Mutating a nanobody against HypA

The target is the hydrogenase maturation nickel metallochaperone HypA from Butyricicoccus: MHEGAVCREILLIAERAAQQHGIRDITGITLAVGAQSCVNPAQLQFFFEIAKQGTQASHAVLTIEQDDTITGARQEFVRGIEGD

The starting nanobody, numbered sequentially like the target: QVQLVESGGGLVQAGGSLRLACIASGRTVSFEIMAWFRQAPGKEREFVAAINMSDGTTYYGESVKGRFTISRDNAKNTVYLQMNRLKPEDTAVYFCAALLYGPGNSISASSVVFWGQGTQVTVSS

Predicted structure:
Amino acid sequence: MHEGAVCREILLIAERAAQQHGIRDITGITLAVGAQSCVNPAQLQFFFEIAKQGTQASHAVLTIEQDDTITGARQEFVRGIEGD
Amino acid sequence: QVQLVESGGGLVQAGGSLRLACIASGRTVSFEIMAWFRQAPGKEREFVAAINMSDGTTYYGESVKGRFTISRDNAKNTVYLQMNRLKPEDTAVYFCAALLYGPGNSISASSVVFWGQGTQVTVSS
């Protein structure tokens, strides 16, 4: 399930970044998606709400930004995280 | 789990060339910035080069500009460092690194989210 795998990878990246930057409660995660992405935003949001439970990101809002400047085969990137 | 695996290090004579590769294993979602750092004995890790994996923009440390070229293969989630005209002062362990975002964020060792194990590059005179 593509959106489920994307959510798991987003959360791994976000938790590692939070550890490196001293963030204890991740409140926001930004994912950039390109024009060639197969990601369905509504479906990704649905899976994210489930997958985030029990993690440092349980209160996080996932923001999905369309970025048509993305080139190449990889069309989904974690752009940033926010937190306290 | 993100894992970064470097290869291509070794012993080379001054003036020679090496090509390093770094493969980020099995990911469908990548960090936007991939970079190379190096650490010589007794020194802090030094930024070498970085590439924005989404748009291909490259960044170089002043000591390597014009001699090293960073490039990408997004389909393989791989970044390369072509090192030409190598000097003895390029001797170091070279580390692949993944960073969250730049250049609006600092490209420094403290911004790195994941490190590779490192690969030794030794340049003999």

All structures and binding outcomes here are computed predictions, not measurements.

The first step makes S30Q and F31R in CDR1. As long as both are included, the binder is predicted to underperform the starting design, which stays the incumbent. Neither version docks convincingly, so contacts offer no explanation.

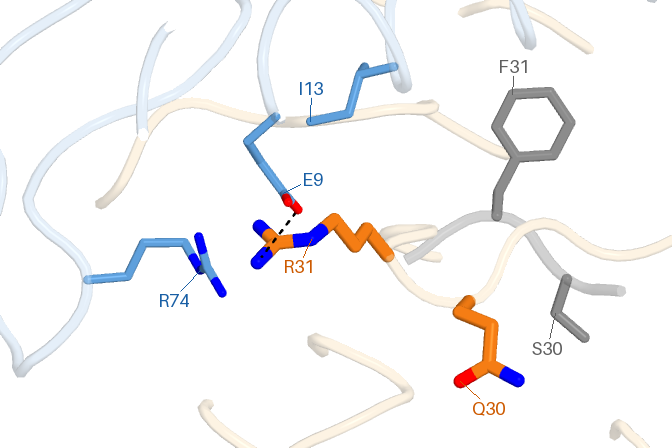
S30Q and F31R near target E9, I13 and R74, with the old binder overlaid on the new pose, old side chains gray, new ones orange and target residues blue. Here and below, any dashes link polar atoms that lie close in one sampled model; only those that persist from model to model count as bonds in the text.

R27F in CDR1 with Y101R in CDR3 is predicted to be favorable for binding, and both are kept. A credible pose now emerges. The F27 backbone hydrogen-bonds to target R74, while R101 lies against target R79 and pairs backbones with it, despite their like charges. Neither mutation can be credited separately.

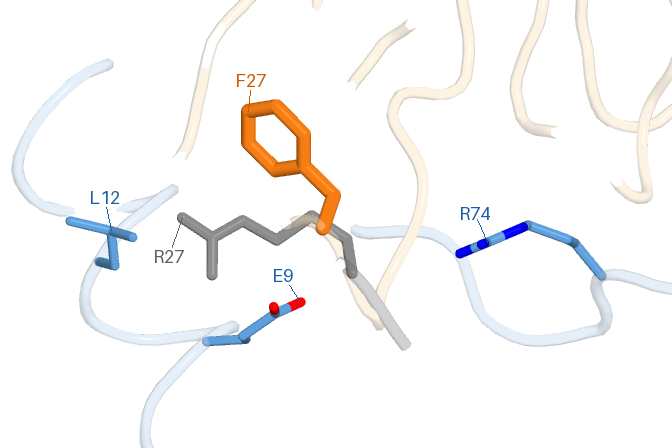
R27F with target E9, L12 and R74.

Next modeled are S30Q and the CDR3 mutation V113A, which appear to impair binding, and both are dropped. In the incumbent, S30 pairs its backbone with target strand residues E76 and V78, and V113 rests on target helix residues R16 and A17. The variant has no reliable pose. Glutamine may crowd the strand pairing, or alanine may cover too little of the helix.

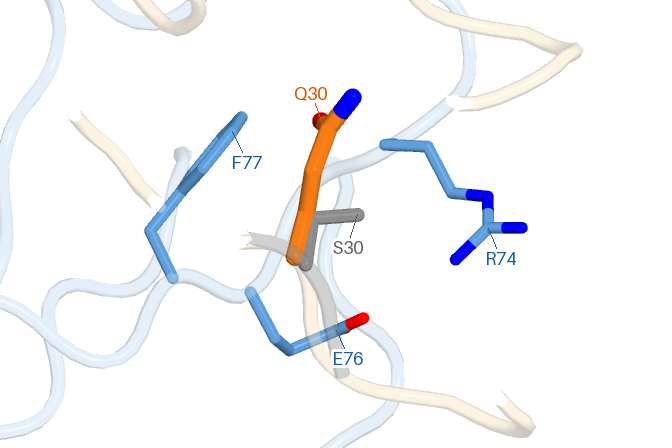
S30Q with target R74, E76 and F77.

If S54N in CDR2 and R101L are introduced, binding is expected to weaken, so the incumbent stands. N54 gives up serine's hydrogen bonds with target T71 and sits against target I70 instead. L101 only grazes target R79 and loses the backbone pairing. The binder's R72 and N74 also lose their target contacts.

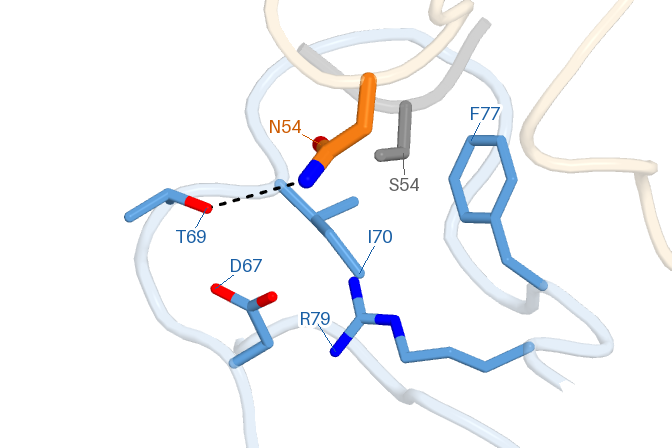
S54N with target D67, T69, I70, F77 and R79.

Introduced alone, V29I in CDR1 is a predicted improvement and is carried forward. Valine contacts target E9, E76 and F77. Isoleucine keeps the backbone hydrogen bond to E9 and also reaches V6, I10 and I13 on the target helix. Its extra carbon probably fills this hydrophobic patch better, although S30 loses its pairing with target V78.

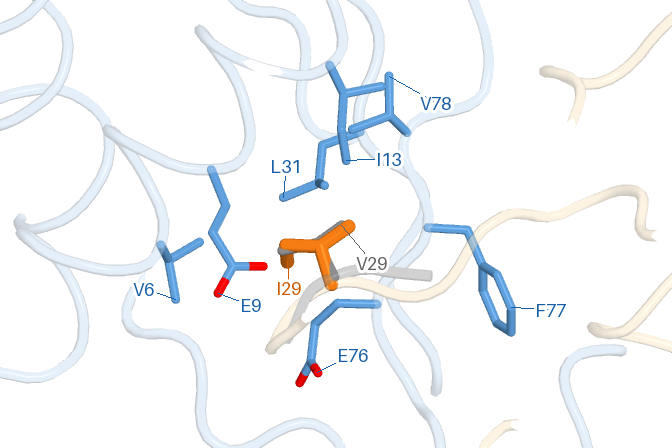
V29I with target V6, E9, I13, E76 and F77.

With M53Q in CDR2 and V113I included, the binder is predicted to outbind the incumbent, and it takes over. Q53 settles against target F77, which methionine only brushed. I113 keeps valine's contacts with target R16 and A17, while R101 loses its backbone pairing with target R79. The contacts do not show which mutation matters.

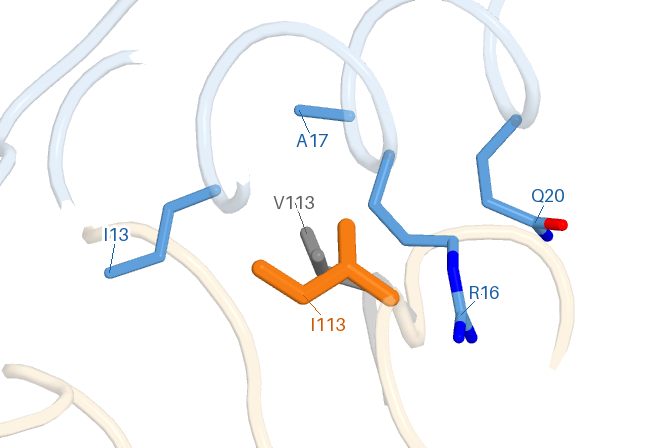
V113I with target I13, R16, A17 and Q20.

The reversion I29V is unfavorable for predicted binding, so isoleucine stays. Valine still reaches target V6, E9 and I13, but loses I10 and trades E76 for F77. This supports the inference that, in this pose, the longer side chain fits the helix better.

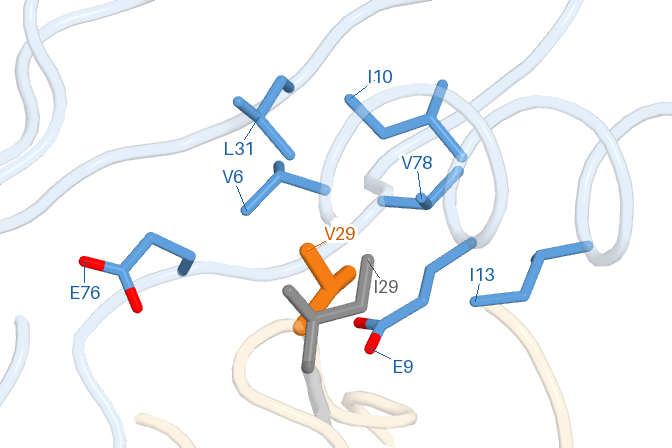
I29V with target V6, E9, I10 and I13.

Modeled next is S54D, which appears to impair binding severely and is discarded. Aspartate gains a salt bridge with target R79, but comes close to the negative target D67 and loses serine's backbone pairing with target T71. I113 also loses its hydrogen bond to target R16. Repulsion and lost hydrogen bonds plausibly outweigh the salt bridge.

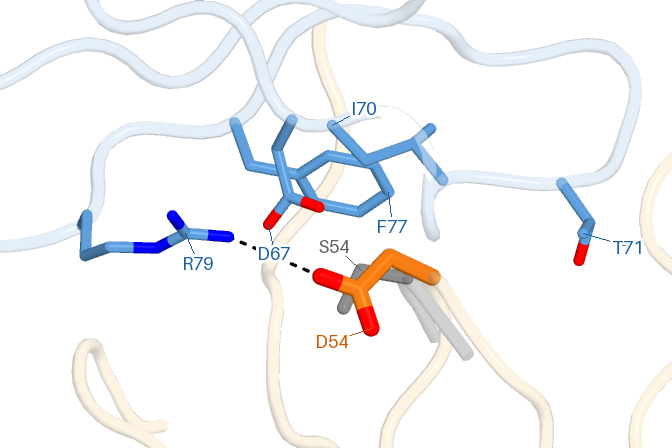
S54D with target D67, I70, T71, F77 and R79.

If R101L and I113V are introduced, binding is expected to weaken sharply, and neither is kept. Leucine removes the like-charge pairing with target R79 but, as before, hardly reaches that residue. V113 stays on target R16 and A17 without the backbone hydrogen bond to R16. Both unsuccessful leucine variants suggest that arginine's reach is useful, though neither isolates it.

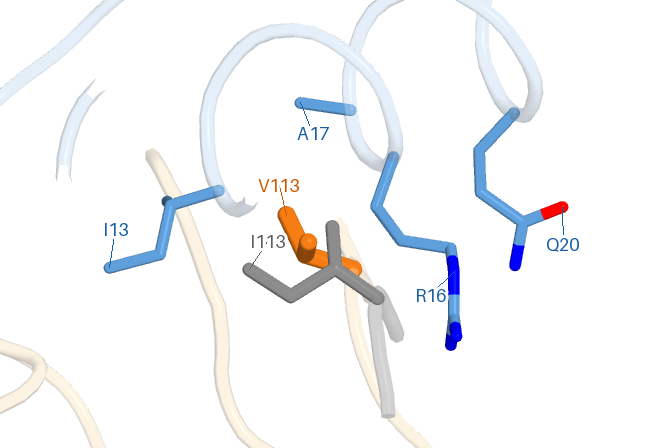
I113V with target I13, R16, A17 and Q20.

Introduced together, D55Y in CDR2 and L100F in CDR3 are a predicted setback, leaving the incumbent in place. Y55 hydrogen-bonds to target D67 and R79, whereas aspartate only skimmed target T69 and T71. F100 keeps leucine's contacts with target A17, V78 and G80 and adds I13, R79 and I81. These richer contacts do not explain the outcome.

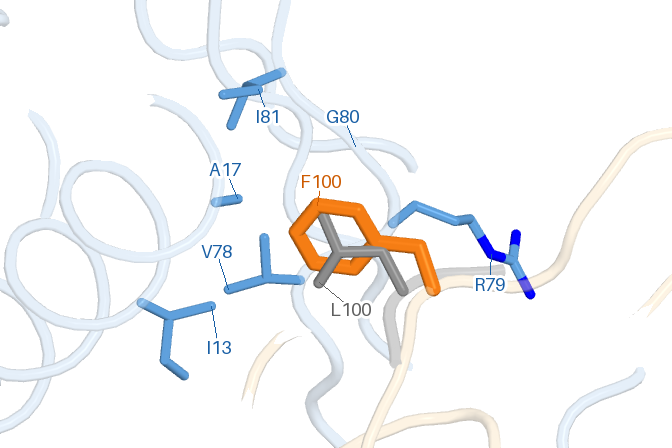
L100F with target I13, A17, V78, R79, G80 and I81.

As long as D55S and L100G are included, the binder is predicted to outbind the incumbent, and both go forward. S55 has no lasting target contact, and G100 only brushes target V78 and R79. The pose shifts: V2 and F27 move onto target I13 as I29 leaves it, Q53 leaves target F77, and S54 loses its backbone pairing with target T71. Removing bulk, or a negative charge, may let the binder seat differently.

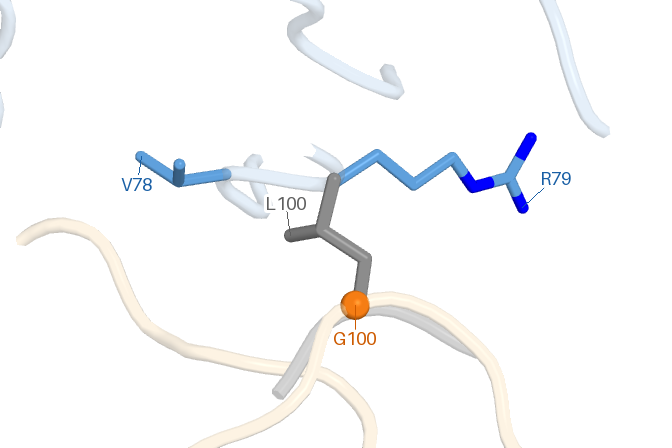
L100G with target V78 and R79, the old binder overlaid on the new pose.

I29V combined with S54R is predicted to be favorable, and this design becomes the incumbent. R54 exchanges serine's hydrogen bonds to target T71 for a salt bridge with target D67, hydrogen bonds to T69 and packing against I70 and F77. It also lies near the positive target R79, and the binder's E32 loses its salt bridge to that residue. V29 keeps target E9 and E76 but gives up V6, I10 and F77. Since I29V alone fared worse earlier, arginine is the likelier contributor, though the pose has changed since then. Together with S54D, this suggests that complementing D67 matters more here than complementing R79.

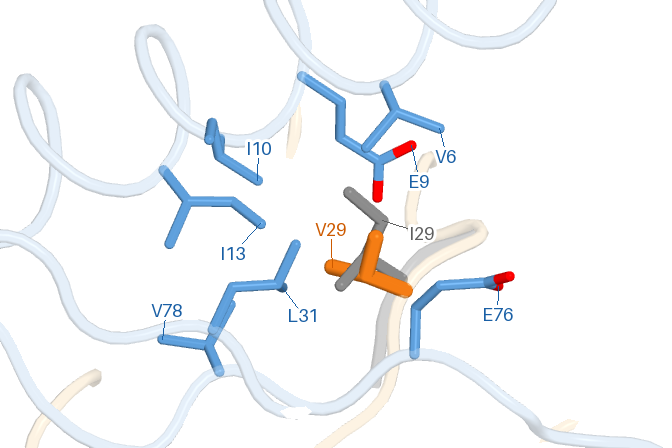
I29V with target V6, E9, I10 and E76.

The next model carries V29H and I113M, which appear to impair binding greatly and are set aside. H29 loses valine's backbone hydrogen bond to target E9 and only grazes target R74 and E76, while neighboring S30 loses its pairing with E76. I113 by now lies against target V78, R79 and I81, with a backbone hydrogen bond to target H21. Methionine keeps all of this except R79. The larger disruption is in CDR1, where a polar ring may fit poorly.

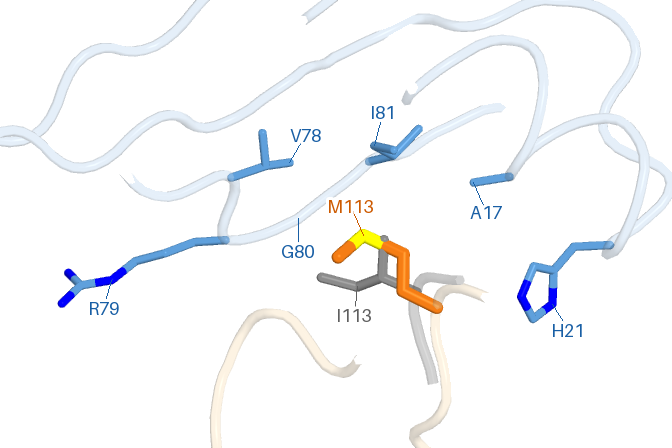
I113M with target H21, V78, R79 and I81.

If F27H and V29K are introduced, binding is expected to weaken drastically, so the incumbent holds. F27 covers target I13, and V29 sits against target E9 and E76. With both replaced, no dependable pose remains. Lysine might seem suited to those glutamates, but the site probably needs compact hydrophobic packing more than charge.

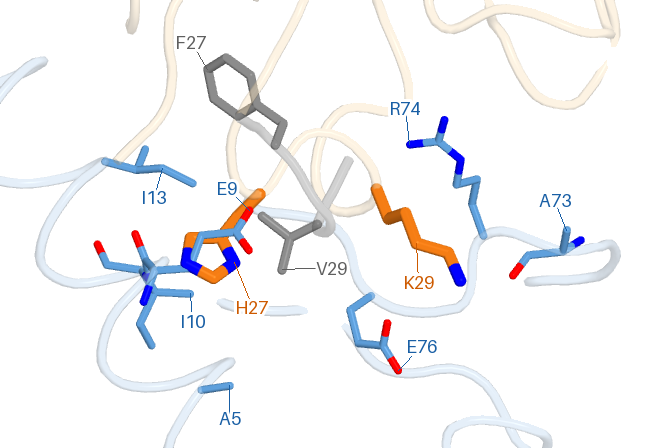
V29K and F27H near target E9, I13 and E76, the variant overlaid on the earlier design's pose.

Introduced into CDR3, V112Y is a large predicted setback and is not retained. Valine's backbone hydrogen-bonds to target H21, whereas tyrosine scarcely meets that residue. Farther away, V2 leaves target L12, S30 leaves target R74 and F31 leaves target V78, though other contacts form. The bulky ring may disturb how the loop sits.

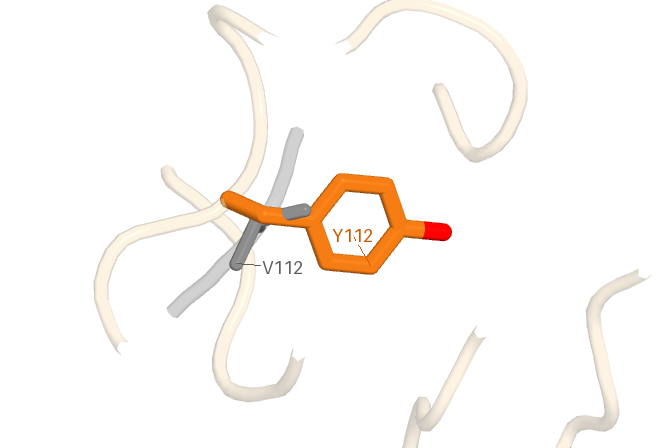
V112Y, with no target residue close enough to be drawn.

With F27L and V29T included, the binder is predicted to underperform the incumbent by a wide margin, and both are dropped. L27 still meets target I13 and adds E9. T29 keeps valine's contacts and adds a hydrogen bond to target E9, while I113 loses target I81. The contacts explain little, though losing an aromatic ring or placing a hydroxyl in a hydrophobic site could be costly.

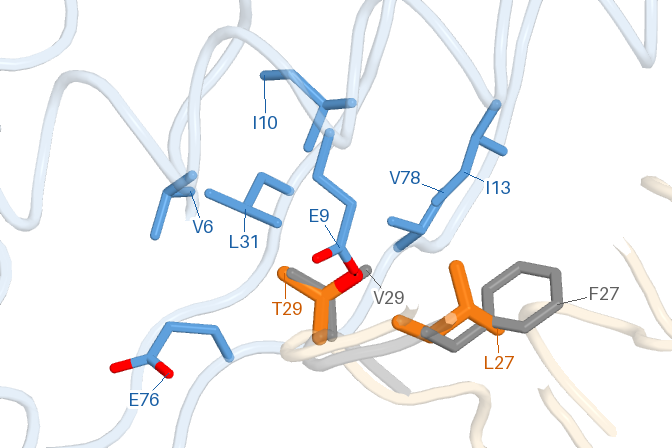
V29T and F27L with target E9, I13 and E76.

The best design carries R27F, M53Q, S54R, D55S, L100G, Y101R and V113I, with position 29 back at valine. It has a confidently modeled interface and is predicted to bind far better than the start: QVQLVESGGGLVQAGGSLRLACIASGFTVSFEIMAWFRQAPGKEREFVAAINQRSGTTYYGESVKGRFTISRDNAKNTVYLQMNRLKPEDTAVYFCAALGRGPGNSISASSVIFWGQGTQVTVSS

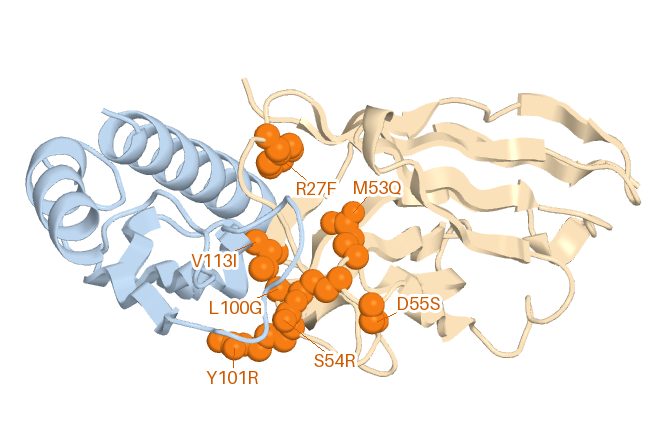
The final complex, with the target pale blue, the binder pale orange and side chains that differ from the start as orange spheres.

The predictions favor a binder that spans the HypA helix from E9 to H21 and the strand from E76 to I81. On the helix, they favor hydrophobic cover of target I13 by the binder's V2, F27 and F114. Hydrogen bonds run from T28 and V29 to target E9, from V112 and I113 to target H21, and from W115 to target Q20. Along the strand, S30 pairs backbones with target E76 and V78, F31 and I113 cover target V78, and R101 lies against target R79 despite its charge.

The favored side chains are phenylalanine at binder position 27, valine or isoleucine at 29 depending on the pose, small residues at 30, 55 and 100, arginine at 54 facing target D67, valine at 112 and isoleucine at 113. Many of these preferences come from paired mutations and remain tentative. The clearest things to avoid are aspartate at 54 and tyrosine at 112. Variants with polar residues at 29, glutamine at 30, leucine at 101 or aromatics at 55 and 100 also fare worse in the models, sometimes despite gaining contacts.